# Side-chain changes in a minibinder against a Rap1a immunity protein

The target was the Rap1a immunity protein domain-containing protein from Burkholderiales.

Target sequence: MRKQMLAVFLGLSATSACHADMTRTWAMSGSDLALALEGKMPTQFHEGEAQRQFSSAYGQAYILGVADDTRGKRWCSSTGILPHEMADRVHTYLSGLSTEQLRGNAASLVGEALQKELPCSQR

Starting binder sequence: HKYTDKELEKIIKKYSKKLREGKMTEKEAKEAFKLAQYAAQNKMKPKLIFELLVLAFHWAAKNGKEDLWYH

Structure prediction before any mutation:
Amino acid sequence: MRKQMLAVFLGLSATSACHADMTRTWAMSGSDLALALEGKMPTQFHEGEAQRQFSSAYGQAYILGVADDTRGKRWCSSTGILPHEMADRVHTYLSGLSTEQLRGNAASLVGEALQKELPCSQR
Amino acid sequence: HKYTDKELEKIIKKYSKKLREGKMTEKEAKEAFKLAQYAAQNKMKPKLIFELLVLAFHWAAKNGKEDLWYH
């Protein structure tokens, strides 16, 4: 595995893991999150309904995890917002991004979406 | 080892408290994720799937454990 040492391997250590490995929730791309919210995330389930429900719940829970970590810092809501309403706003934000922007980190994009859509100055 | 909706609700309440107190373990986060998969497979209330995933993802966010879910 190593050596190979074509000497050019010094800069490549992380790249292959990033593309072949979908285990990192923080490395999840904006496009991956959009697919999850749309019910299209690849899963191990054999039934389409279970896959769609898990995919949608995954995307919504991912967003809520980021939201809860940043509440009062990057976004605020004085009236309350339901998880699916928050997810809809994030999905709309993602749909307006370029393909290149969607390759970015999903958690960062969620934070940007919430900051734009639910700014703290609007209490 | 068949969970009912009410049993999962109790587990969610227990893990929510532990997460808020900083006492949730990696083993418990993995269990929450597996219970979410169980709930989906058994077509249980979508709310249960969601809340179990929220617990797992909050724990993962706090602990930097990005690869937990694909085992």

All structures and binding effects were predicted from modelled interfaces, and none was measured.

## The binder's C-terminal loop and helix 2

Step 1. After p.Tyr70Phe, the binder showed a large predicted gain in affinity, and the variant became the parent sequence. In the C-terminal loop, Tyr70 had only grazed target Thr23 and Tyr58, whereas Phe70 hydrogen-bonded through its backbone to target Tyr58. Without a hydroxyl to keep solvated, the ring may have settled more easily against the target and drawn the main chain into place.

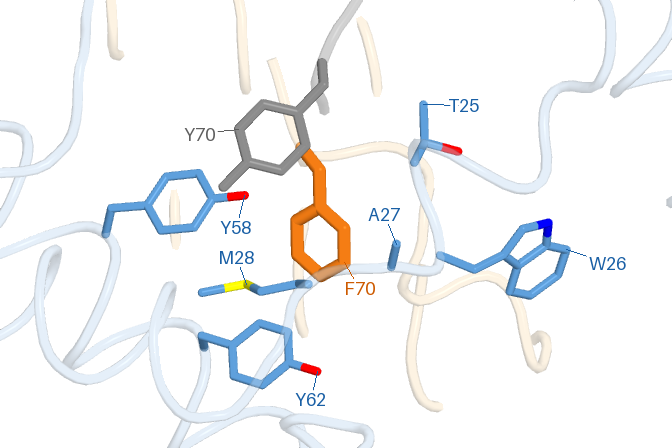
Close-up of p.Tyr70Phe, with the old binder laid onto the new pose, the old side chain in gray, the new one in orange, and target residues including Trp26, Met28 and Tyr58 in blue. These views use one predicted model apiece and draw its polar contacts as dashes; the text follows the consensus of the predictions, so the two can differ.

Step 2. The change p.Gln41Glu was expected to weaken binding and was not kept. This helix 2 position lay against target Phe45 with either side chain, so the contacts did not explain the loss. Possibly a negative charge was harder to accommodate beside an aromatic ring than a neutral amide of the same shape.

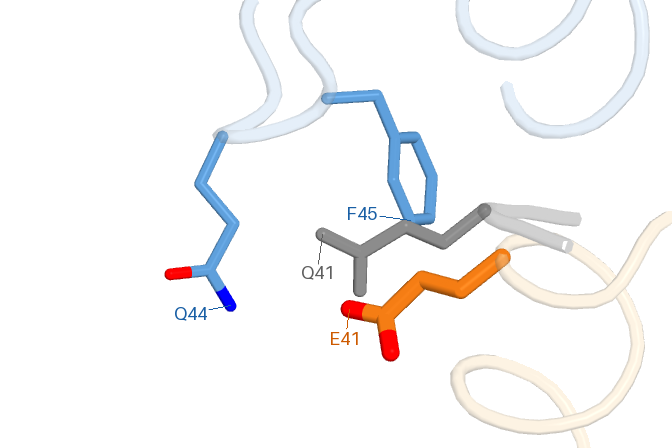
The binder change p.Gln41Glu beside target Gln44 and Phe45.

Step 3. With p.Ala36Gln, the modelled complex seemed far more loosely bound, and the parent sequence stood. Ala36, on helix 2, had made only glancing contact with target Phe54, and the variant could not be placed reliably on the target. One reading was that the site had room for a methyl group and little more.

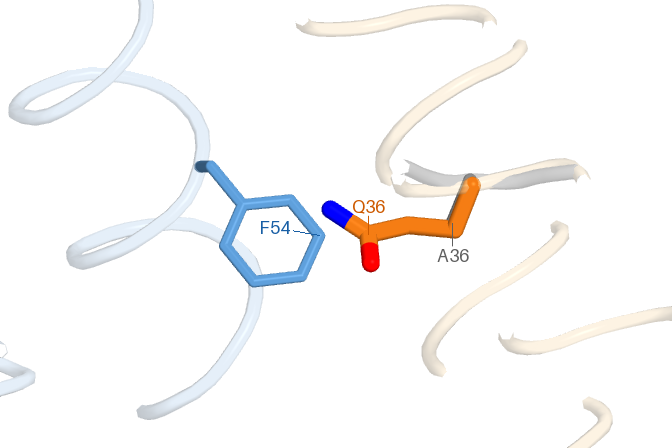
The p.Ala36Gln variant laid onto the parent's pose, near target Phe54.

Step 4. The p.Trp69Phe variant was a keeper, predicted to bind the target better. In the binder's loop, Trp69 had rested against target Tyr58, while Phe69 formed a hydrogen bond to it from the backbone. Nearby, binder Glu66 gained contact with target Tyr62, and binder Asp67 gained hydrogen bonds to the main chain of target Ala27 and Met28. The smaller ring plausibly let this stretch of loop seat more closely.

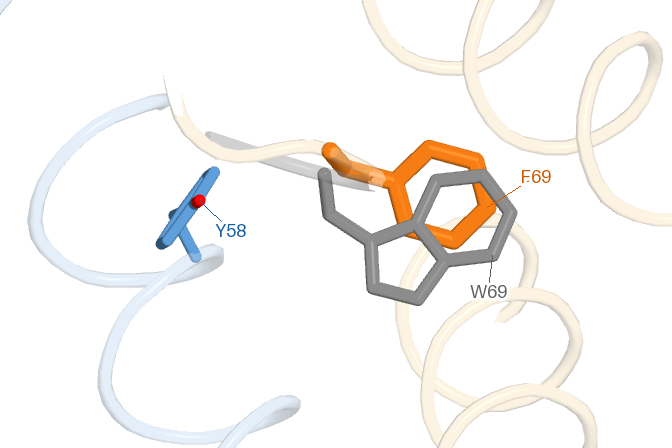
The binder change p.Trp69Phe beside target Tyr58.

## The helical face and its flanking loops

Step 5. Predicted binding to the target under p.Phe57Ser was severely impaired, and the change was discarded. From helix 3, Phe57 had nestled against target Tyr58, Ala61 and Tyr62, which serine hardly reached. Binder Phe69 and Phe70 also lost their backbone hydrogen bonds to target Tyr58, although binder His58 gained contact with target Gly65. A small polar residue probably left this aromatic patch unfilled and the loop less well supported.

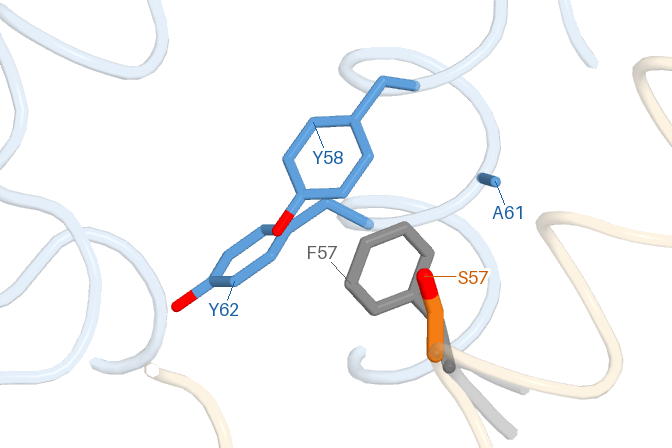
The binder change p.Phe57Ser facing target Tyr58, Ala61 and Tyr62.

Step 6. After p.Ala36Arg, the binder showed a large computed loss in affinity relative to the parent sequence, which was retained. Alanine had just brushed target Phe54, and with arginine no dependable binding arrangement emerged. Since neutral glutamine had behaved the same way, bulk or polarity seemed a likelier cause than positive charge in particular.

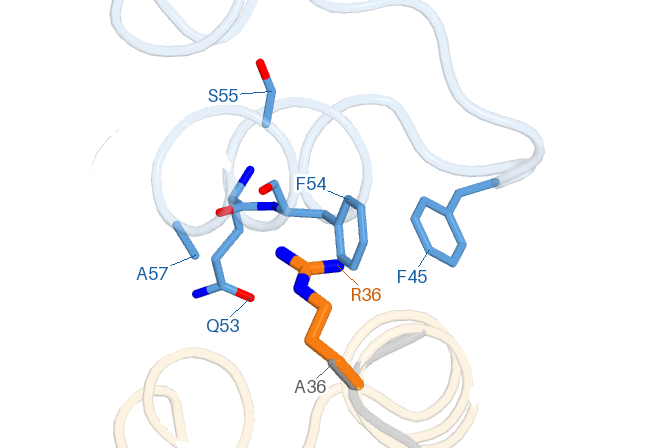
The p.Ala36Arg variant laid onto the parent's pose, among target Phe45, Gln53, Phe54, Ser55 and Ala57.

Step 7. The change p.Glu66Tyr was expected to improve binding and entered the parent sequence. Loop residue Glu66 had leaned on target Tyr62 and Ala107. Tyrosine kept those contacts, extended to target Val66 and hydrogen-bonded to target Asp69. Its ring and hydroxyl appeared well suited to a nonpolar patch with an acidic edge. Elsewhere, binder His58 gave up its hydrogen bond to target Asp68 and gained contact with target Leu64 and Gly65, while binder Asp67 lost its hydrogen bond to the backbone of target Ala27.

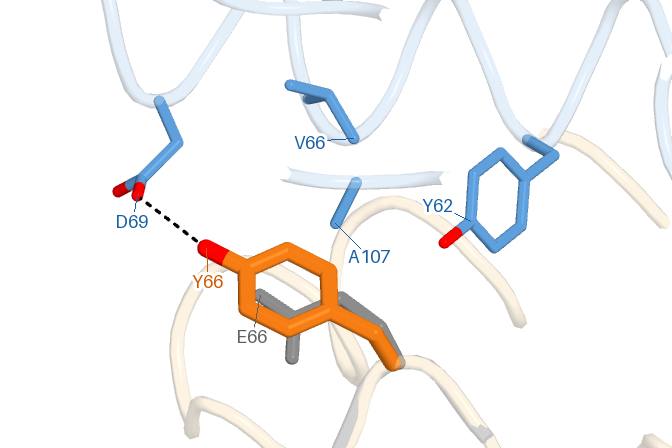
The binder change p.Glu66Tyr among target Tyr62, Val66, Asp69 and Ala107.

Step 8. With p.Lys43Tyr, the predicted complex seemed about as tightly bound as before, so lysine stayed. In the loop between helices 2 and 3, Lys43 had formed a salt bridge with target Glu47, whereas tyrosine sat against target Ala50. Either the new nonpolar contact offset the lost ion pair, or neither contributed much.

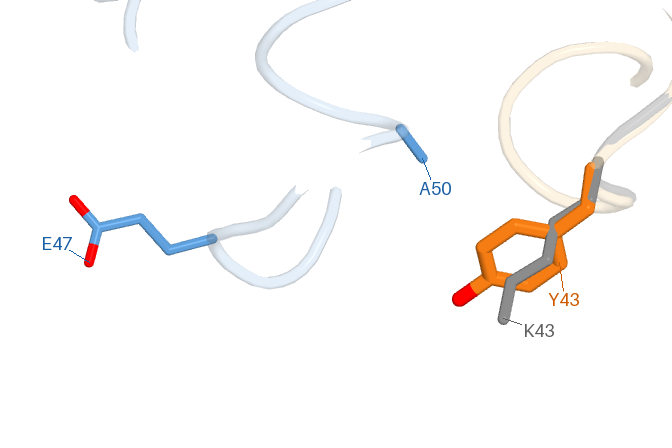
The binder change p.Lys43Tyr near target Glu47 and Ala50.

Step 9. The p.Phe33Val variant was dropped, as it was predicted to bind the target worse. Phe33 had reached from helix 2 to target Phe54 and Tyr58, but valine held no consistent contact. Binder Ala40 also lost target Phe45, and binder His58 lost target Leu64 and Gly65, while binder Ile49 picked up target Phe54. Valine was presumably too short to span the gap to the target's rings.

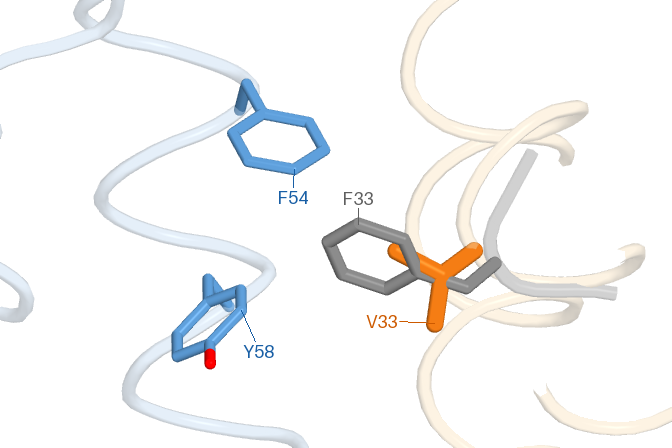
The binder change p.Phe33Val opposite target Phe54 and Tyr58.

Step 10. Under p.Phe57Ile, computed binding to the target was greatly impaired, and phenylalanine was retained. Isoleucine still met target Tyr58, Ala61 and Tyr62, but binder Phe69 lost its backbone hydrogen bond to target Tyr58, as it had with serine at position 57. Together, these variants suggested that hydrophobicity alone was insufficient, and that a broad, flat ring helped hold the target's Tyr58 and the binder's loop in register.

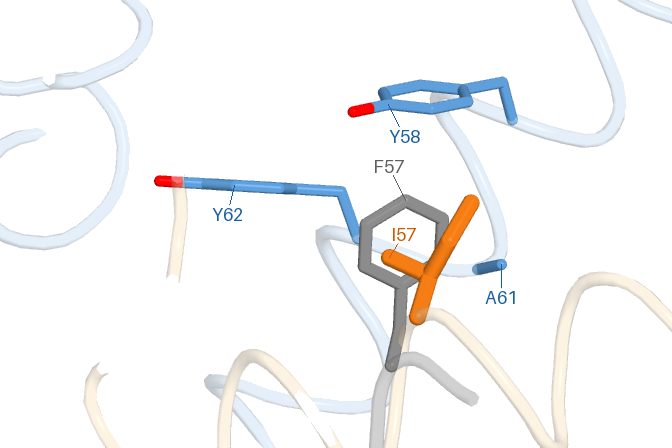
The binder change p.Phe57Ile facing target Tyr58, Ala61 and Tyr62.

Step 11. After p.Gln37Arg, predicted affinity was roughly on a par with that of the parent sequence, which went forward unchanged. Glutamine and arginine alike lay along target Phe54 from helix 2. The contact probably relied on the aliphatic stem that they share, with little preference for the polar group at its tip.

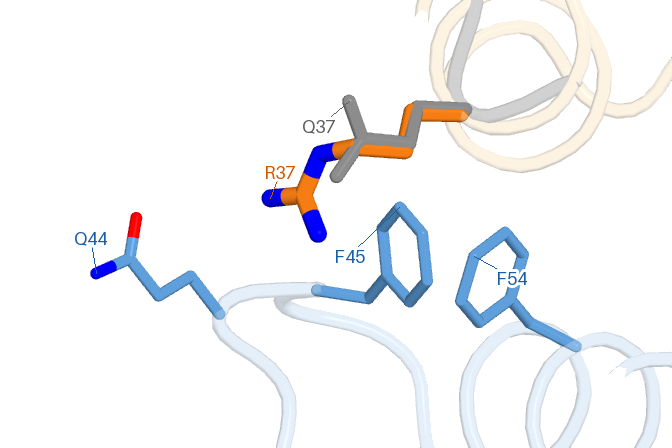
The binder change p.Gln37Arg near target Gln44, Phe45 and Phe54.

## Where helix 3 meets the C-terminal loop

Step 12. The change p.Asp67Tyr was expected to weaken binding sharply and was rejected. Loop residue Asp67 had fitted against target Trp26 and Ala27 and hydrogen-bonded to the backbone of target Met28. Tyrosine merely skimmed target Ala27. Binder Tyr66 switched its hydrogen bond from target Asp69 to the backbone of target Val66, and binder Ile49 and Phe50 gained contact with target Phe54 and Ala61, respectively. A short carboxylate is a good acceptor for a main-chain amide, and the bulky ring apparently could not reproduce that geometry.

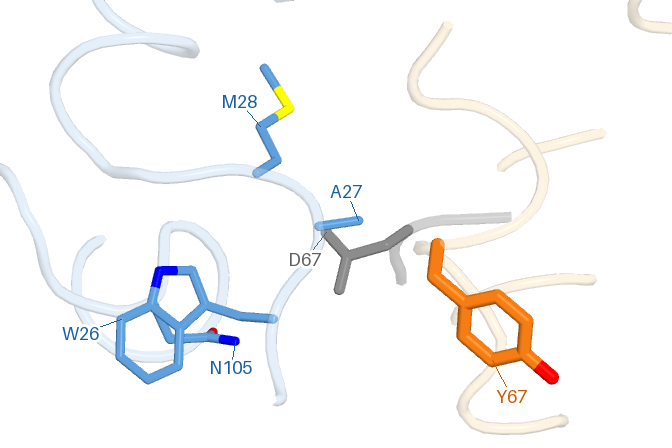
The binder change p.Asp67Tyr beside target Trp26, Ala27, Met28 and Asn105.

Step 13. With p.Lys65Leu, the modelled complex seemed about as tightly bound, and the change was not adopted. Neither lysine nor leucine engaged the target consistently from this loop position, which may be why trading a charge for a hydrophobic group mattered little.

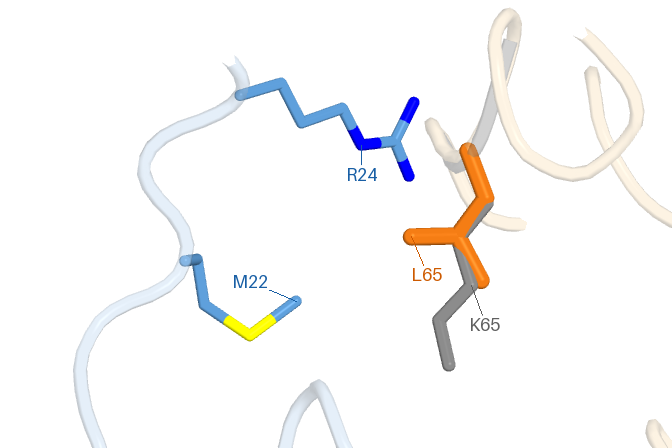
The change p.Lys65Leu, with the old binder laid onto the new pose and target Met22 and Arg24 drawn.

Step 14. The p.Lys62Leu variant was set aside, with much worse predicted binding. Lys62, on helix 3, had been only at the fringe of target Asp68 and Asp69, and leucine had no persistent partner on the target. Such sparse contacts did not account for the size of the loss. Lysine might have supplied longer-range attraction to the acidic patch, which needs no close salt bridge.

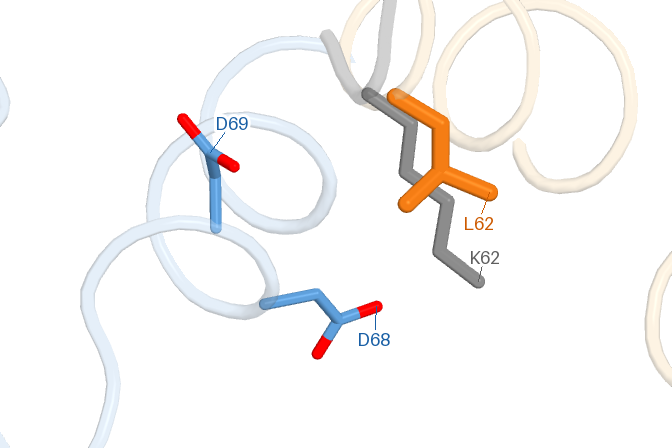
The binder change p.Lys62Leu near target Asp68 and Asp69.

Step 15. Binding to the target under p.Ala61Arg was predicted to be impaired, so alanine remained. Binder Ala61, on helix 3, had sat against target Gly65. Arginine kept that contact, reached target Trp26 and Val66, and formed a salt bridge with target Asp69. However, binder Tyr66 lost its hold on target Tyr62 and Val66. Binder His58 exchanged contact with target Gly65 for a hydrogen bond to target Asp68, and binder Ile49 and Phe50 came against target Phe54 and Ala61, respectively. The long side chain seemed to compete with the binder's own Tyr66 for the same surface, costing more than its new contacts returned.

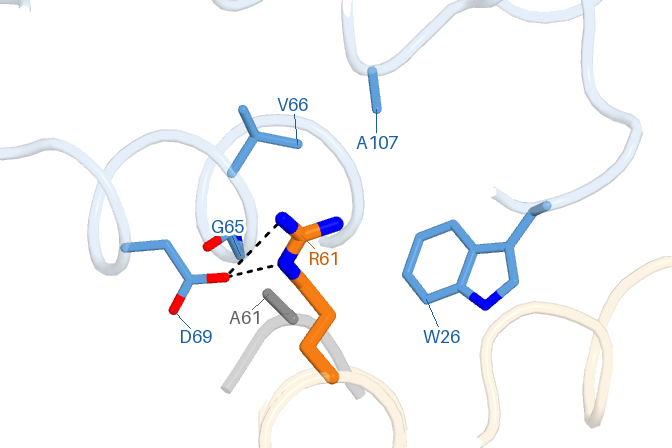
The binder change p.Ala61Arg among target Trp26, Gly65, Val66, Asp69 and Ala107.

## The start of helix 3 and neighbouring helix 2

Step 16. After p.Pro46His, the binder showed approximate parity in computed affinity with the parent sequence, and proline was kept. At the start of helix 3, Pro46 had lightly brushed target Gln53, and histidine added an equally faint approach to target Ala57. The position was probably too peripheral for either side chain to contribute much.

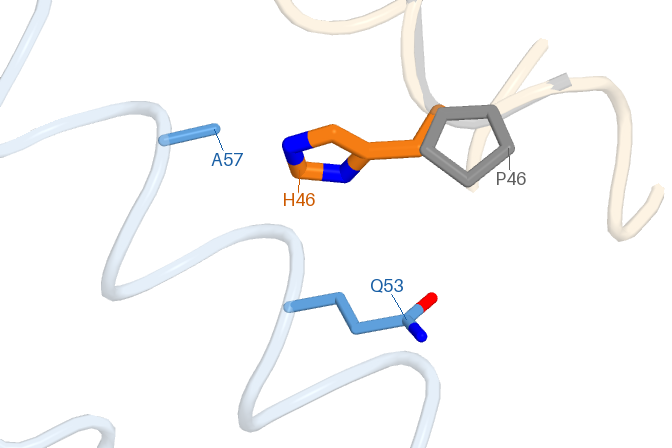
The binder change p.Pro46His near target Gln53 and Ala57.

Step 17. The change p.Phe50Ser was expected to leave binding essentially as it was, and it was not carried forward. Phe50, on helix 3, had covered target Ala57, Gln60, Leu64 and Pro83. Serine scarcely reached target Ala57, and binder Tyr66 lost contact with target Tyr62. The contacts did not explain this tolerance, which contrasted with the same substitution at binder position 57. Broad contact in a model was evidently no guarantee that a side chain was needed.

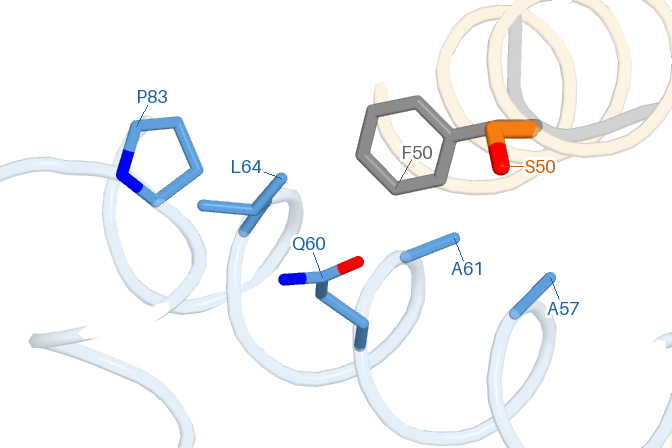
The binder change p.Phe50Ser opposite target Ala57, Gln60, Ala61, Leu64 and Pro83.

Step 18. With p.Ala36Gln, now made in a parent sequence that also carried Phe69 and Tyr66, the predicted complex again seemed far more loosely bound, and the change was discarded. Alanine's marginal contact with target Phe54 once more gave way to an uncertain placement of the binder. The remodelled loop did not appear to compensate for a longer side chain at this point on helix 2.

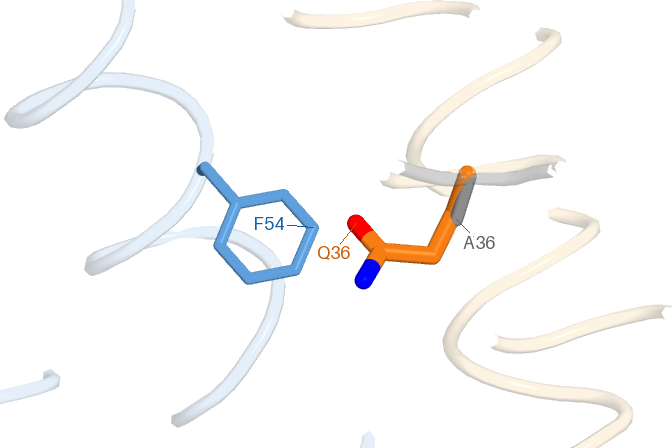
The p.Ala36Gln variant overlaid on the pose of its parent, beside target Phe54.

## The interface as a whole

The best design was p.Glu66Tyr + p.Trp69Phe + p.Tyr70Phe. It was predicted to bind far better than the starting sequence, and its interface was modelled with confidence.

Final binder sequence: HKYTDKELEKIIKKYSKKLREGKMTEKEAKEAFKLAQYAAQNKMKPKLIFELLVLAFHWAAKNGKYDLFFH

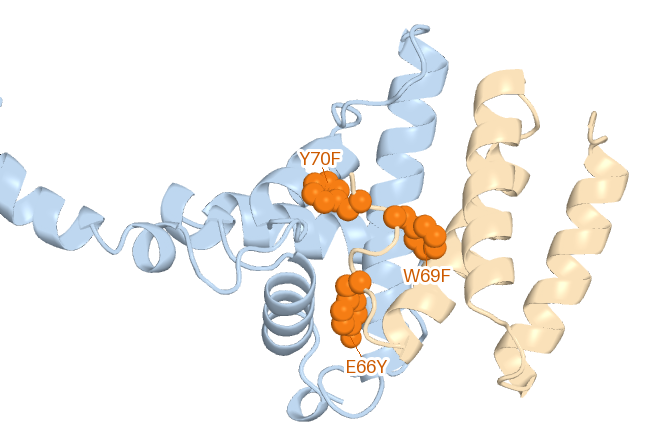
The whole final complex, with the target in pale blue, the binder in pale orange, and the side chains of p.Glu66Tyr + p.Trp69Phe + p.Tyr70Phe as orange spheres.

The predictions favored a binder that met the target's Phe54, Tyr58 and Tyr62 with aromatic rings of its own. Binder Phe57 was central, with neither serine nor isoleucine an adequate substitute, and phenylalanine outperformed valine at position 33. Alanine was preferred at binder positions 36 and 61, where the longer polar side chains tried were unfavorable, severely so at 36.

In the binder's C-terminal loop, the models favored tyrosine at 66, for nonpolar contact and a hydrogen bond to target Asp69, and aspartate at 67, for the backbone of target Met28. Phenylalanine was preferred to tryptophan at binder position 69 and to tyrosine at 70. In the final complex, binder Phe69 held its backbone hydrogen bond to target Tyr58, while binder Phe70 lay against target Trp26, Ala27, Met28 and Asp32.

Among the binder's other polar positions, the predictions favored keeping lysine at 62, near target Asp68 and Asp69, and avoiding glutamate at 41. Binder positions 37, 43, 46, 50 and 65 each tolerated the one substitution tried, with no clear predicted gain.